Designing a minibinder against molluscan nuclear apoptosis-inducing factor 1

Target, nuclear apoptosis-inducing factor 1 (possibly a single domain): MASECSESVSDASLKIKKPNWTELEKKILVEEVHLREGSLFGKFKGAGGGKIAKDVAWREVAQAVNGSSGSGILRTSGEAAKQYSNLKQRAKGKLSESKRPKTGGGPKPPSPTPVELSIL

Starting minibinder, 82 residues: SSEEFQRAKERFLRALDKIKSEYSDMIESVSKKARALVKELRKQGRKKEAKRVRKEGIKAQYRILDASDPIFILRFFVNQLQ

Folding the sequences together gives this model.
Amino acid sequence: MASECSESVSDASLKIKKPNWTELEKKILVEEVHLREGSLFGKFKGAGGGKIAKDVAWREVAQAVNGSSGSGILRTSGEAAKQYSNLKQRAKGKLSESKRPKTGGGPKPPSPTPVELSIL
Amino acid sequence: SSEEFQRAKERFLRALDKIKSEYSDMIESVSKKARALVKELRKQGRKKEAKRVRKEGIKAQYRILDASDPIFILRFFVNQLQ
Repeated sequence: MASECSESVSDASLKIKKPNWTELEKKILVEEVHLREGSLFGKFKGAGGGKIAKDVAWREVAQAVNGSSGSGILRTSGEAAKQYSNLKQRAKGKLSESKRPKTGGGPKPPSPTPVELSIL
Repeated sequence: SSEEFQRAKERFLRALDKIKSEYSDMIESVSKKARALVKELRKQGRKKEAKRVRKEGIKAQYRILDASDPIFILRFFVNQLQ
């Protein structure tokens, strides 16, 4: 679900936040990253050129996310990379929690979302 | 008409995608030619010059990549037009 727009600016105008990523944006992000895993995470793709190939690939991922017709929010390549890392960490954490033996009394952590499961 | 606008918008988006492809081709060309020159310089024992060409070649590739950014931004805004 799309989150609230950054137009709700607080008294501190220097702190403007973009809306949270929608589920569609996250889905496209994961799909486009998976298509480019060699460029994004390959270790020896063109010595000395591997970093620029990675940077190009993140820009392409952000472009694909921004090309989705529902968001209206411009995501940068850096924001796409950070969002992917966050989703991966959340998915791994949720999966680890779901495998622990049950104990009485504690609240259950949320299960991984479908997008988070697709990362794993 | 709205149909004519949408067709013009789609043509423009495709033109921007072609321009982005041209930037990608330029990056690849600089990379390939710089690597070839570095190899030749190393064969001649000119290691300091080879290192400089490699470094400046990578810088040139990043400058081309950065120069393409306004095309992505323009594409984003045009894609949102109704």

The site is a helical stretch of the target, from K51 to N66, together with loop residues G72, I73 and L74. The binder meets it mainly through its second helix. At one end, binder Q61 rests on target I52, while binder Y62 lies against target K51, I52 and D55 and hydrogen-bonds to K51 and D55. In the middle, binder L65 packs against target V56 and R59 and makes a backbone hydrogen bond to R59, which also forms salt bridges with binder D66 and D69. Farther along, target Q63 touches binder F72 and hydrogen-bonds to K20 of the binder's first helix. At the far end, binder F76 sits against target N66 and the loop.

All structures and binding outcomes here are computed, not measured. Every mutation is in the binder, and each variant is built on and compared with the current lead, the best design so far.

Should the binder carry K20Q and F76I, its affinity for the target is predicted to fall. The mutations replace the lysine that hydrogen-bonds to target Q63 and the ring that covers target N66 and the loop. The variant has no reliable modelled pose, so its new contacts are unknown, and either change could be responsible.

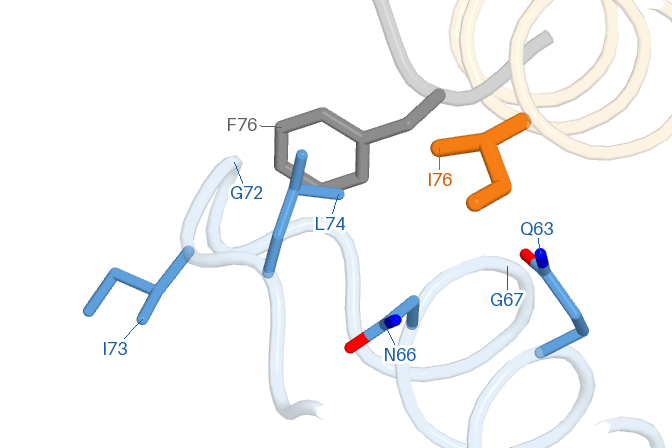
F76I near target Q63, N66 and L74, with the old side chain gray, the new one orange and target residues blue, as in all close-ups. Only one of the repeated predictions is pictured each time, with dashes for its possible hydrogen bonds; the description keeps to bonds found in a majority of the models.

The predicted verdict on Y62V with Q80R is much weaker binding. Valine lacks the reach and the hydroxyl with which Y62 engages target K51 and D55, whereas Q80 only grazes target N66 and G72. That makes position 62 the likelier cause, though the variant cannot be placed with confidence.

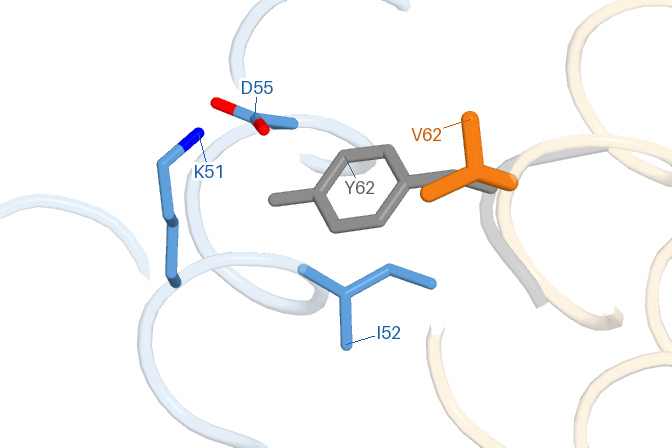
Y62V beside target K51, I52 and D55, overlaid on the earlier design's pose.

The Y62V and F76S variant's computed affinity decreases sharply. Aromatic rings give way to small side chains at both ends of the interface, by target D55 and by the target loop, and no dependable pose emerges. Lost packing is a plausible reason.

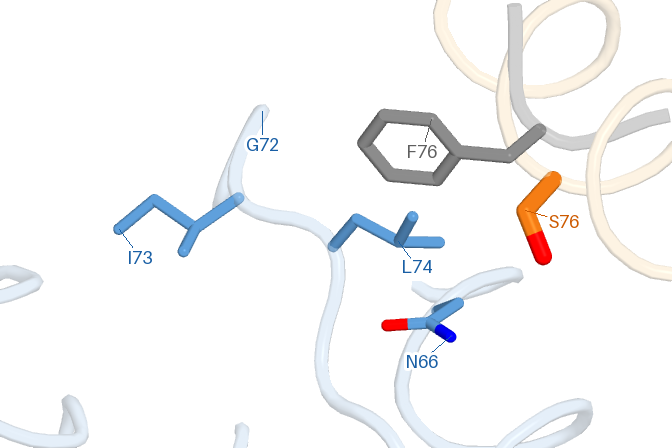
F76S beside target N66, G72, I73 and L74, overlaid on the earlier design's pose.

Adding S31G and F77Y is expected to make binding tighter. Neither position holds a steady contact with the target before or after, and binder D69 loses its salt bridge to target R59, so the contacts do not explain the gain. This variant replaces the starting design as the current lead.

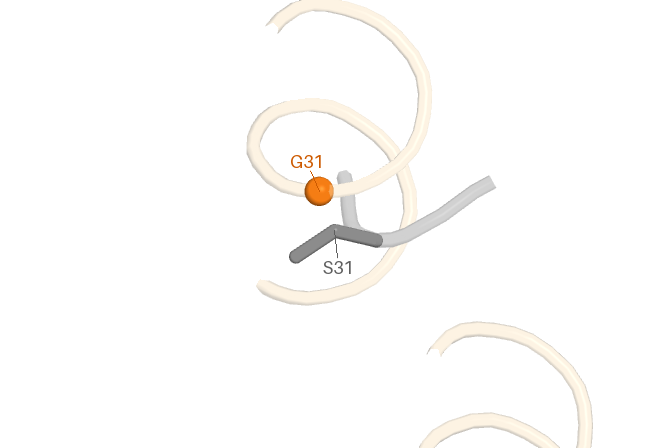
S31G, with no target residue near enough to be drawn.

With L65A and D66E, the binder's predicted affinity falls steeply. In the current lead, L65 covers target V56 and R59, and D66 pairs with R59. Alanine removes most of that nonpolar surface, while glutamate keeps the charge on a longer arm. The leucine is probably the greater loss, but there is no trustworthy pose to check.

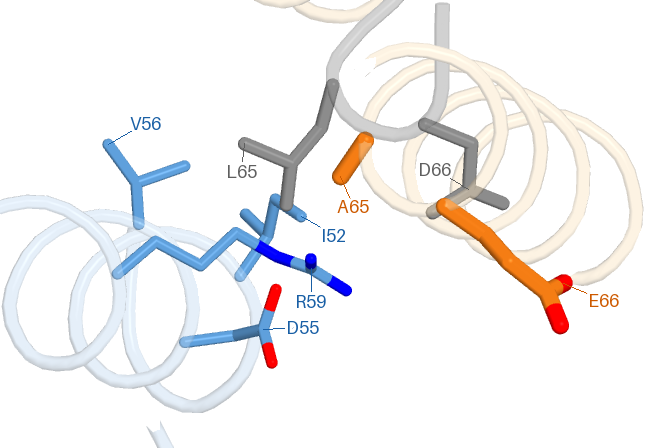
L65A and D66E with target I52, D55, V56 and R59.

For Y62H with L65P, the computed verdict is greatly worsened binding. Histidine may not reach target K51 and D55 as tyrosine does. Proline removes the leucine lying on target V56 and R59, and it also tends to break helices. The variant's position on the target is unresolved.

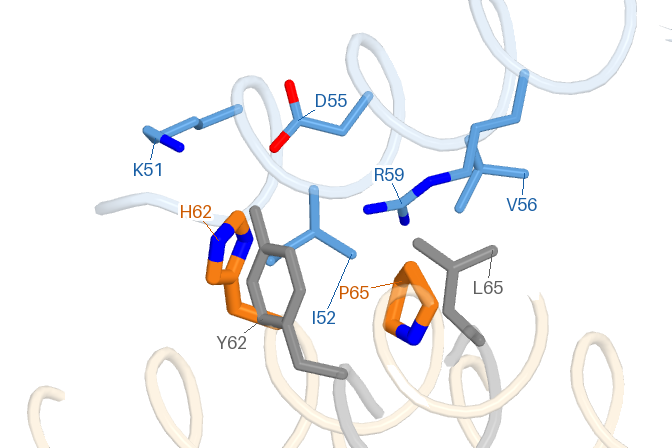
Y62H and L65P with target K51, D55, V56 and R59.

The Y62K and I73V variant's predicted affinity increases. K62 trades the tyrosine's hydrogen bonds and packing for a salt bridge with target D55, and binder V73 meets target L74, where the isoleucine had no lasting contact. Target R59 gains a hydrogen bond from binder S68 and packing from binder F72, but loses its salt bridge with binder D66. Both the new charge pair and the added loop contact may help, and both mutations are carried forward.

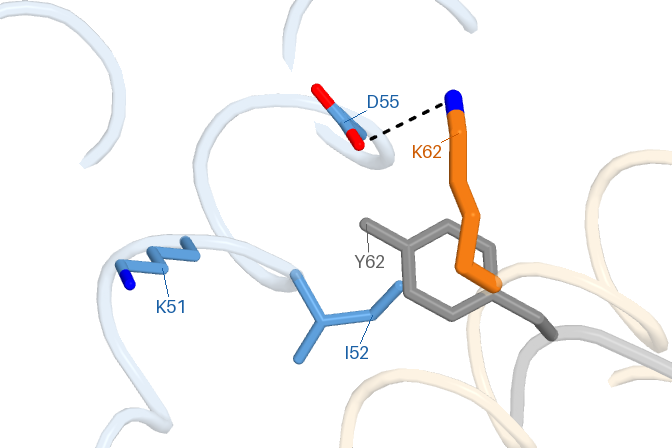
Y62K facing target K51, I52 and D55.

Adding V73I and F76Y is expected to make binding weaker. Binder residue 73 touches target L74 either way. Y76 keeps target N66 and L74 but loses the phenylalanine's contact with target G72 and I73, which suggests that the added hydroxyl fits poorly against the loop.

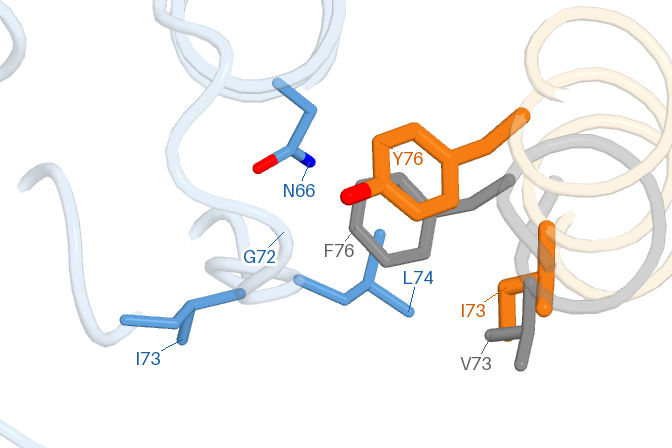
Binder mutations F76Y and V73I with target N66, G72, I73 and L74.

Should the binder carry F76Y and Y77A, its modelled affinity drops a long way. In the current lead, F76 lies across the target loop and Y77 just brushes target L74; the variant has no convincing pose. Since F76Y fares less badly alongside V73I, Y77 may matter more than its light contact suggests.

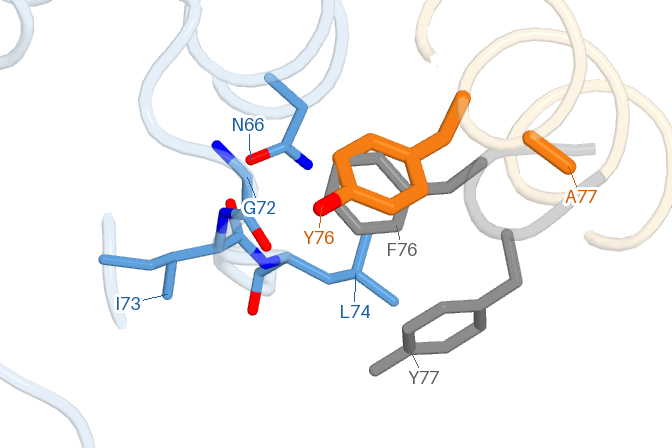
F76Y and Y77A with target N66, G72, I73 and L74.

The prediction for Q61V with K62W is far poorer binding. Tryptophan cannot make the salt bridge that joins K62 to target D55, and valine is shorter and less suited to a helix than the glutamine resting on target I52. The new contacts are uncertain, but extra hydrophobic bulk seems not to make up for what is removed.

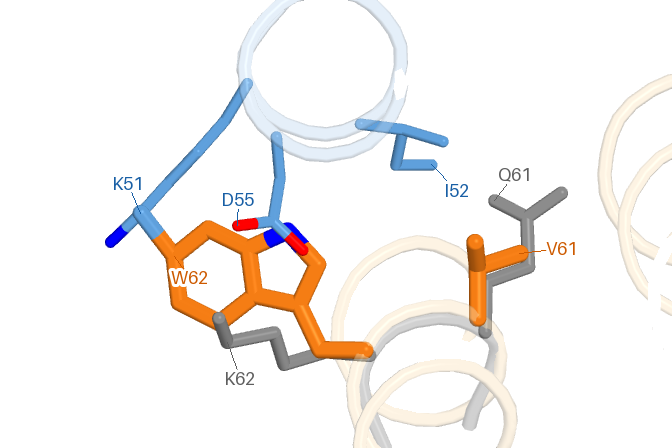
K62W and Q61V near target K51, I52 and D55.

The K62Y and F72W variant's computed affinity decreases. Y62 recovers its hydrogen bonds to target K51 and D55 and bonds to the backbone of target I52, but gives up the salt bridge. W72 stays on target Q63 and leaves target R59, which swaps its hydrogen bond with binder S68 for a salt bridge with binder D66. Either the lost charge or the larger ring could account for the decline.

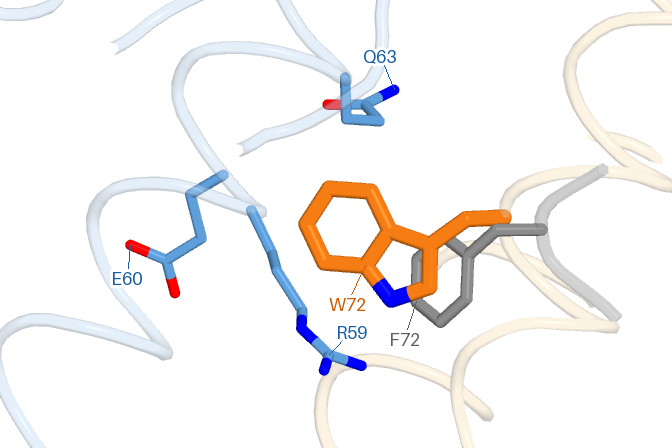
F72W alongside target R59, E60 and Q63.

Adding S68G and D69A is predicted to make binding much weaker. S68 hydrogen-bonds to target R59, and D69 sits at the edge of contact with it. The replacements offer arginine neither a hydroxyl nor a negative charge, and glycine may loosen the helix. No clear bound arrangement is found.

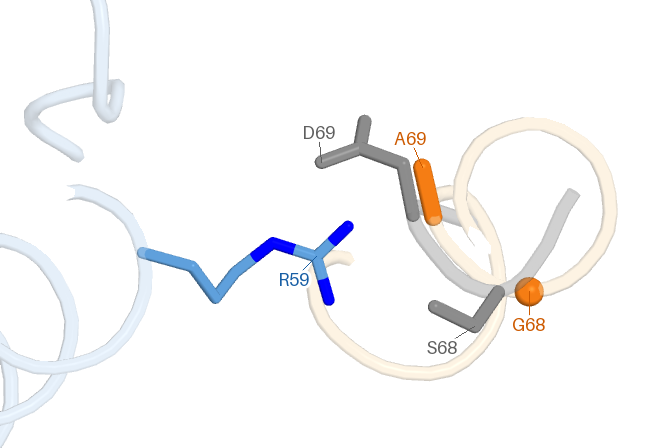
D69A and S68G beside target R59, overlaid on the earlier design's pose.

If the binder carries E10Q and F72Y, its affinity is predicted to rise. Position 10 has no steady target contact in either form, and Y72 lies against target R59 and Q63 just as F72 does. A hydroxyl may suit these polar neighbours, but the contacts show no clear cause. Both mutations join the current lead.

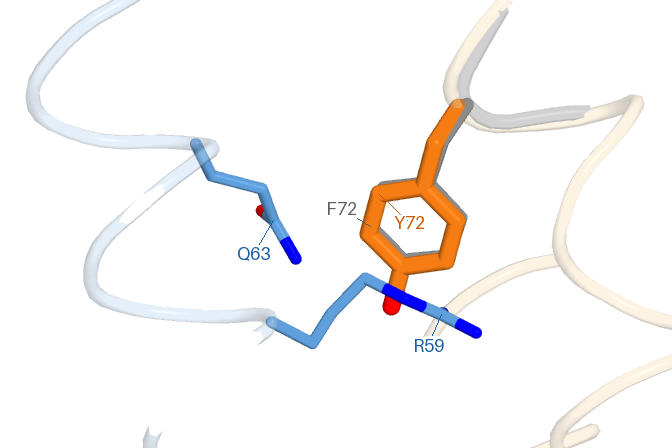
F72Y alongside target R59 and Q63.

The computed verdict on Q61R with K62R is worsened binding. R61 still touches target I52, and R62 keeps the salt bridge to target D55 while also reaching I52. However, binder I58 comes away from target I52, and binder L65 from target D55. The arginines may crowd out that packing, or add unwelcome positive charge where residue 62 is already close to target K51.

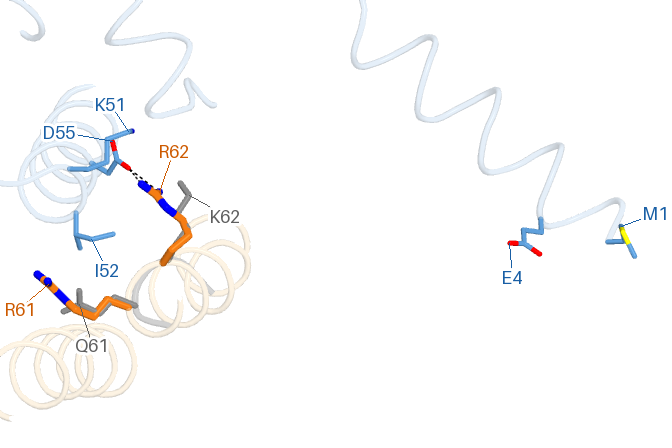
K62R and Q61R with target residues including K51, I52 and D55.

The D66L and F76V variant's predicted affinity decreases greatly. D66 has no stable target contact in the current lead, so suspicion falls on F76V, as valine is probably too small to span target N66 and the loop. Without a reliable pose, a cost from losing the acid cannot be excluded.

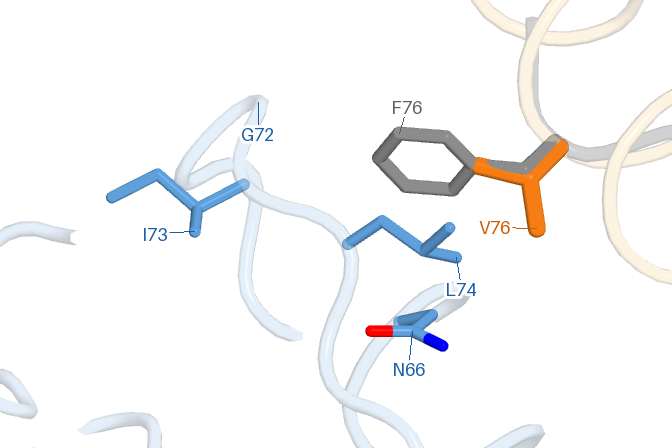
F76V near target N66, G72, I73 and L74, overlaid on the earlier design's pose.

Adding D69N and F76M is expected to weaken binding severely. In the current lead, D69 again forms a salt bridge with target R59, which neutral asparagine cannot do. Methionine is hydrophobic but lacks the flat, rigid face that F76 presents to the target loop. Both losses may count, and the variant's placement is uncertain.

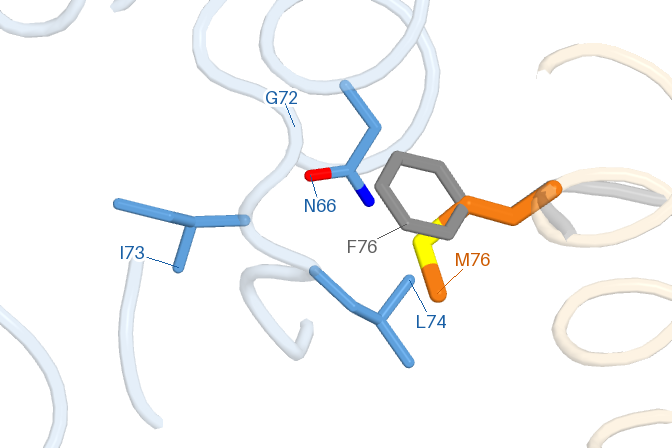
F76M with target N66, G72, I73 and L74, overlaid on the earlier design's pose.

Should the binder carry F76L and Y77K, its computed affinity falls sharply. The mutations remove the ring on target N66 and the loop, and put a charge where Y77 skims target L74. No firm pose results, but this largely nonpolar patch appears to prefer the aromatic pair.

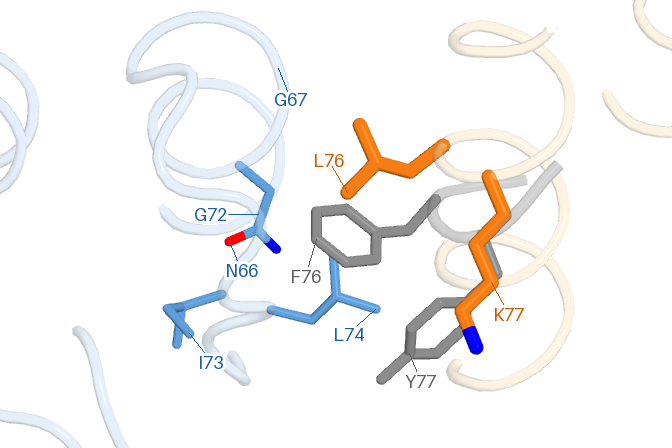
F76L and Y77K near target N66, G72, I73 and L74.

For Y23L with V73T, the predicted verdict is improved binding. Position 23 makes no steady target contact before or after, and T73, similar in shape to valine, stays against target L74. Binder D66 regains its salt bridge with target R59, and binder Y72 exchanges contact with R59 for target L74. These gains may outweigh the costs at R59, which loses its hydrogen bonds with binder L65 and S68 and now lies near the like charge of binder K62. Both mutations are kept, though their effects cannot be separated.

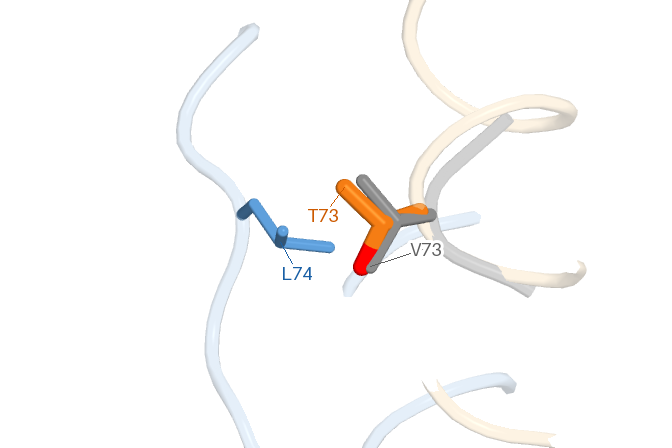
V73T next to target L74.

This last variant is the best design overall and is predicted to bind far better than the start, with a confidently modelled interface. It differs from the start by E10Q, Y23L, S31G, Y62K, F72Y, I73T and F77Y.

Final minibinder: SSEEFQRAKQRFLRALDKIKSELSDMIESVGKKARALVKELRKQGRKKEAKRVRKEGIKAQKRILDASDPIYTLRFYVNQLQ

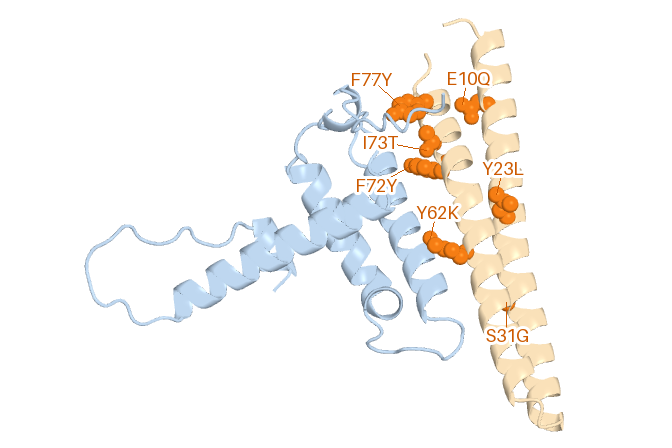
The whole final complex, with the target pale blue, the binder pale orange and side chains that differ from the start as orange spheres.

The predictions favor a binder helix that matches the charges on the target helix and covers the adjoining loop. At one end, binder I58 and Q61 rest on target I52, and lysine at binder position 62 pairs with target D55. In the middle, they favor leucine at 65 across target D55, V56 and R59, with aspartates at 66 and 69 to meet the charge of R59. Toward the loop, they favor tyrosine at 72 against target Q63 and L74, a small branched residue at 73 and tyrosine at 77 against L74, and phenylalanine at 76 spanning target N66, G72, I73 and L74. Binder Q80 adds a hydrogen bond to the backbone of target G72.

Because the mutations come in pairs, each preference is an inference. The most consistent is to keep binder F76, since every variant that replaces it, even with tyrosine, has lower predicted affinity. The predictions also disfavor binders with valine, histidine or tryptophan at 62, arginines at both 61 and 62, alanine or proline at 65, or alanine or lysine at 77, as well as those that strip away the polar and acidic side chains facing target R59.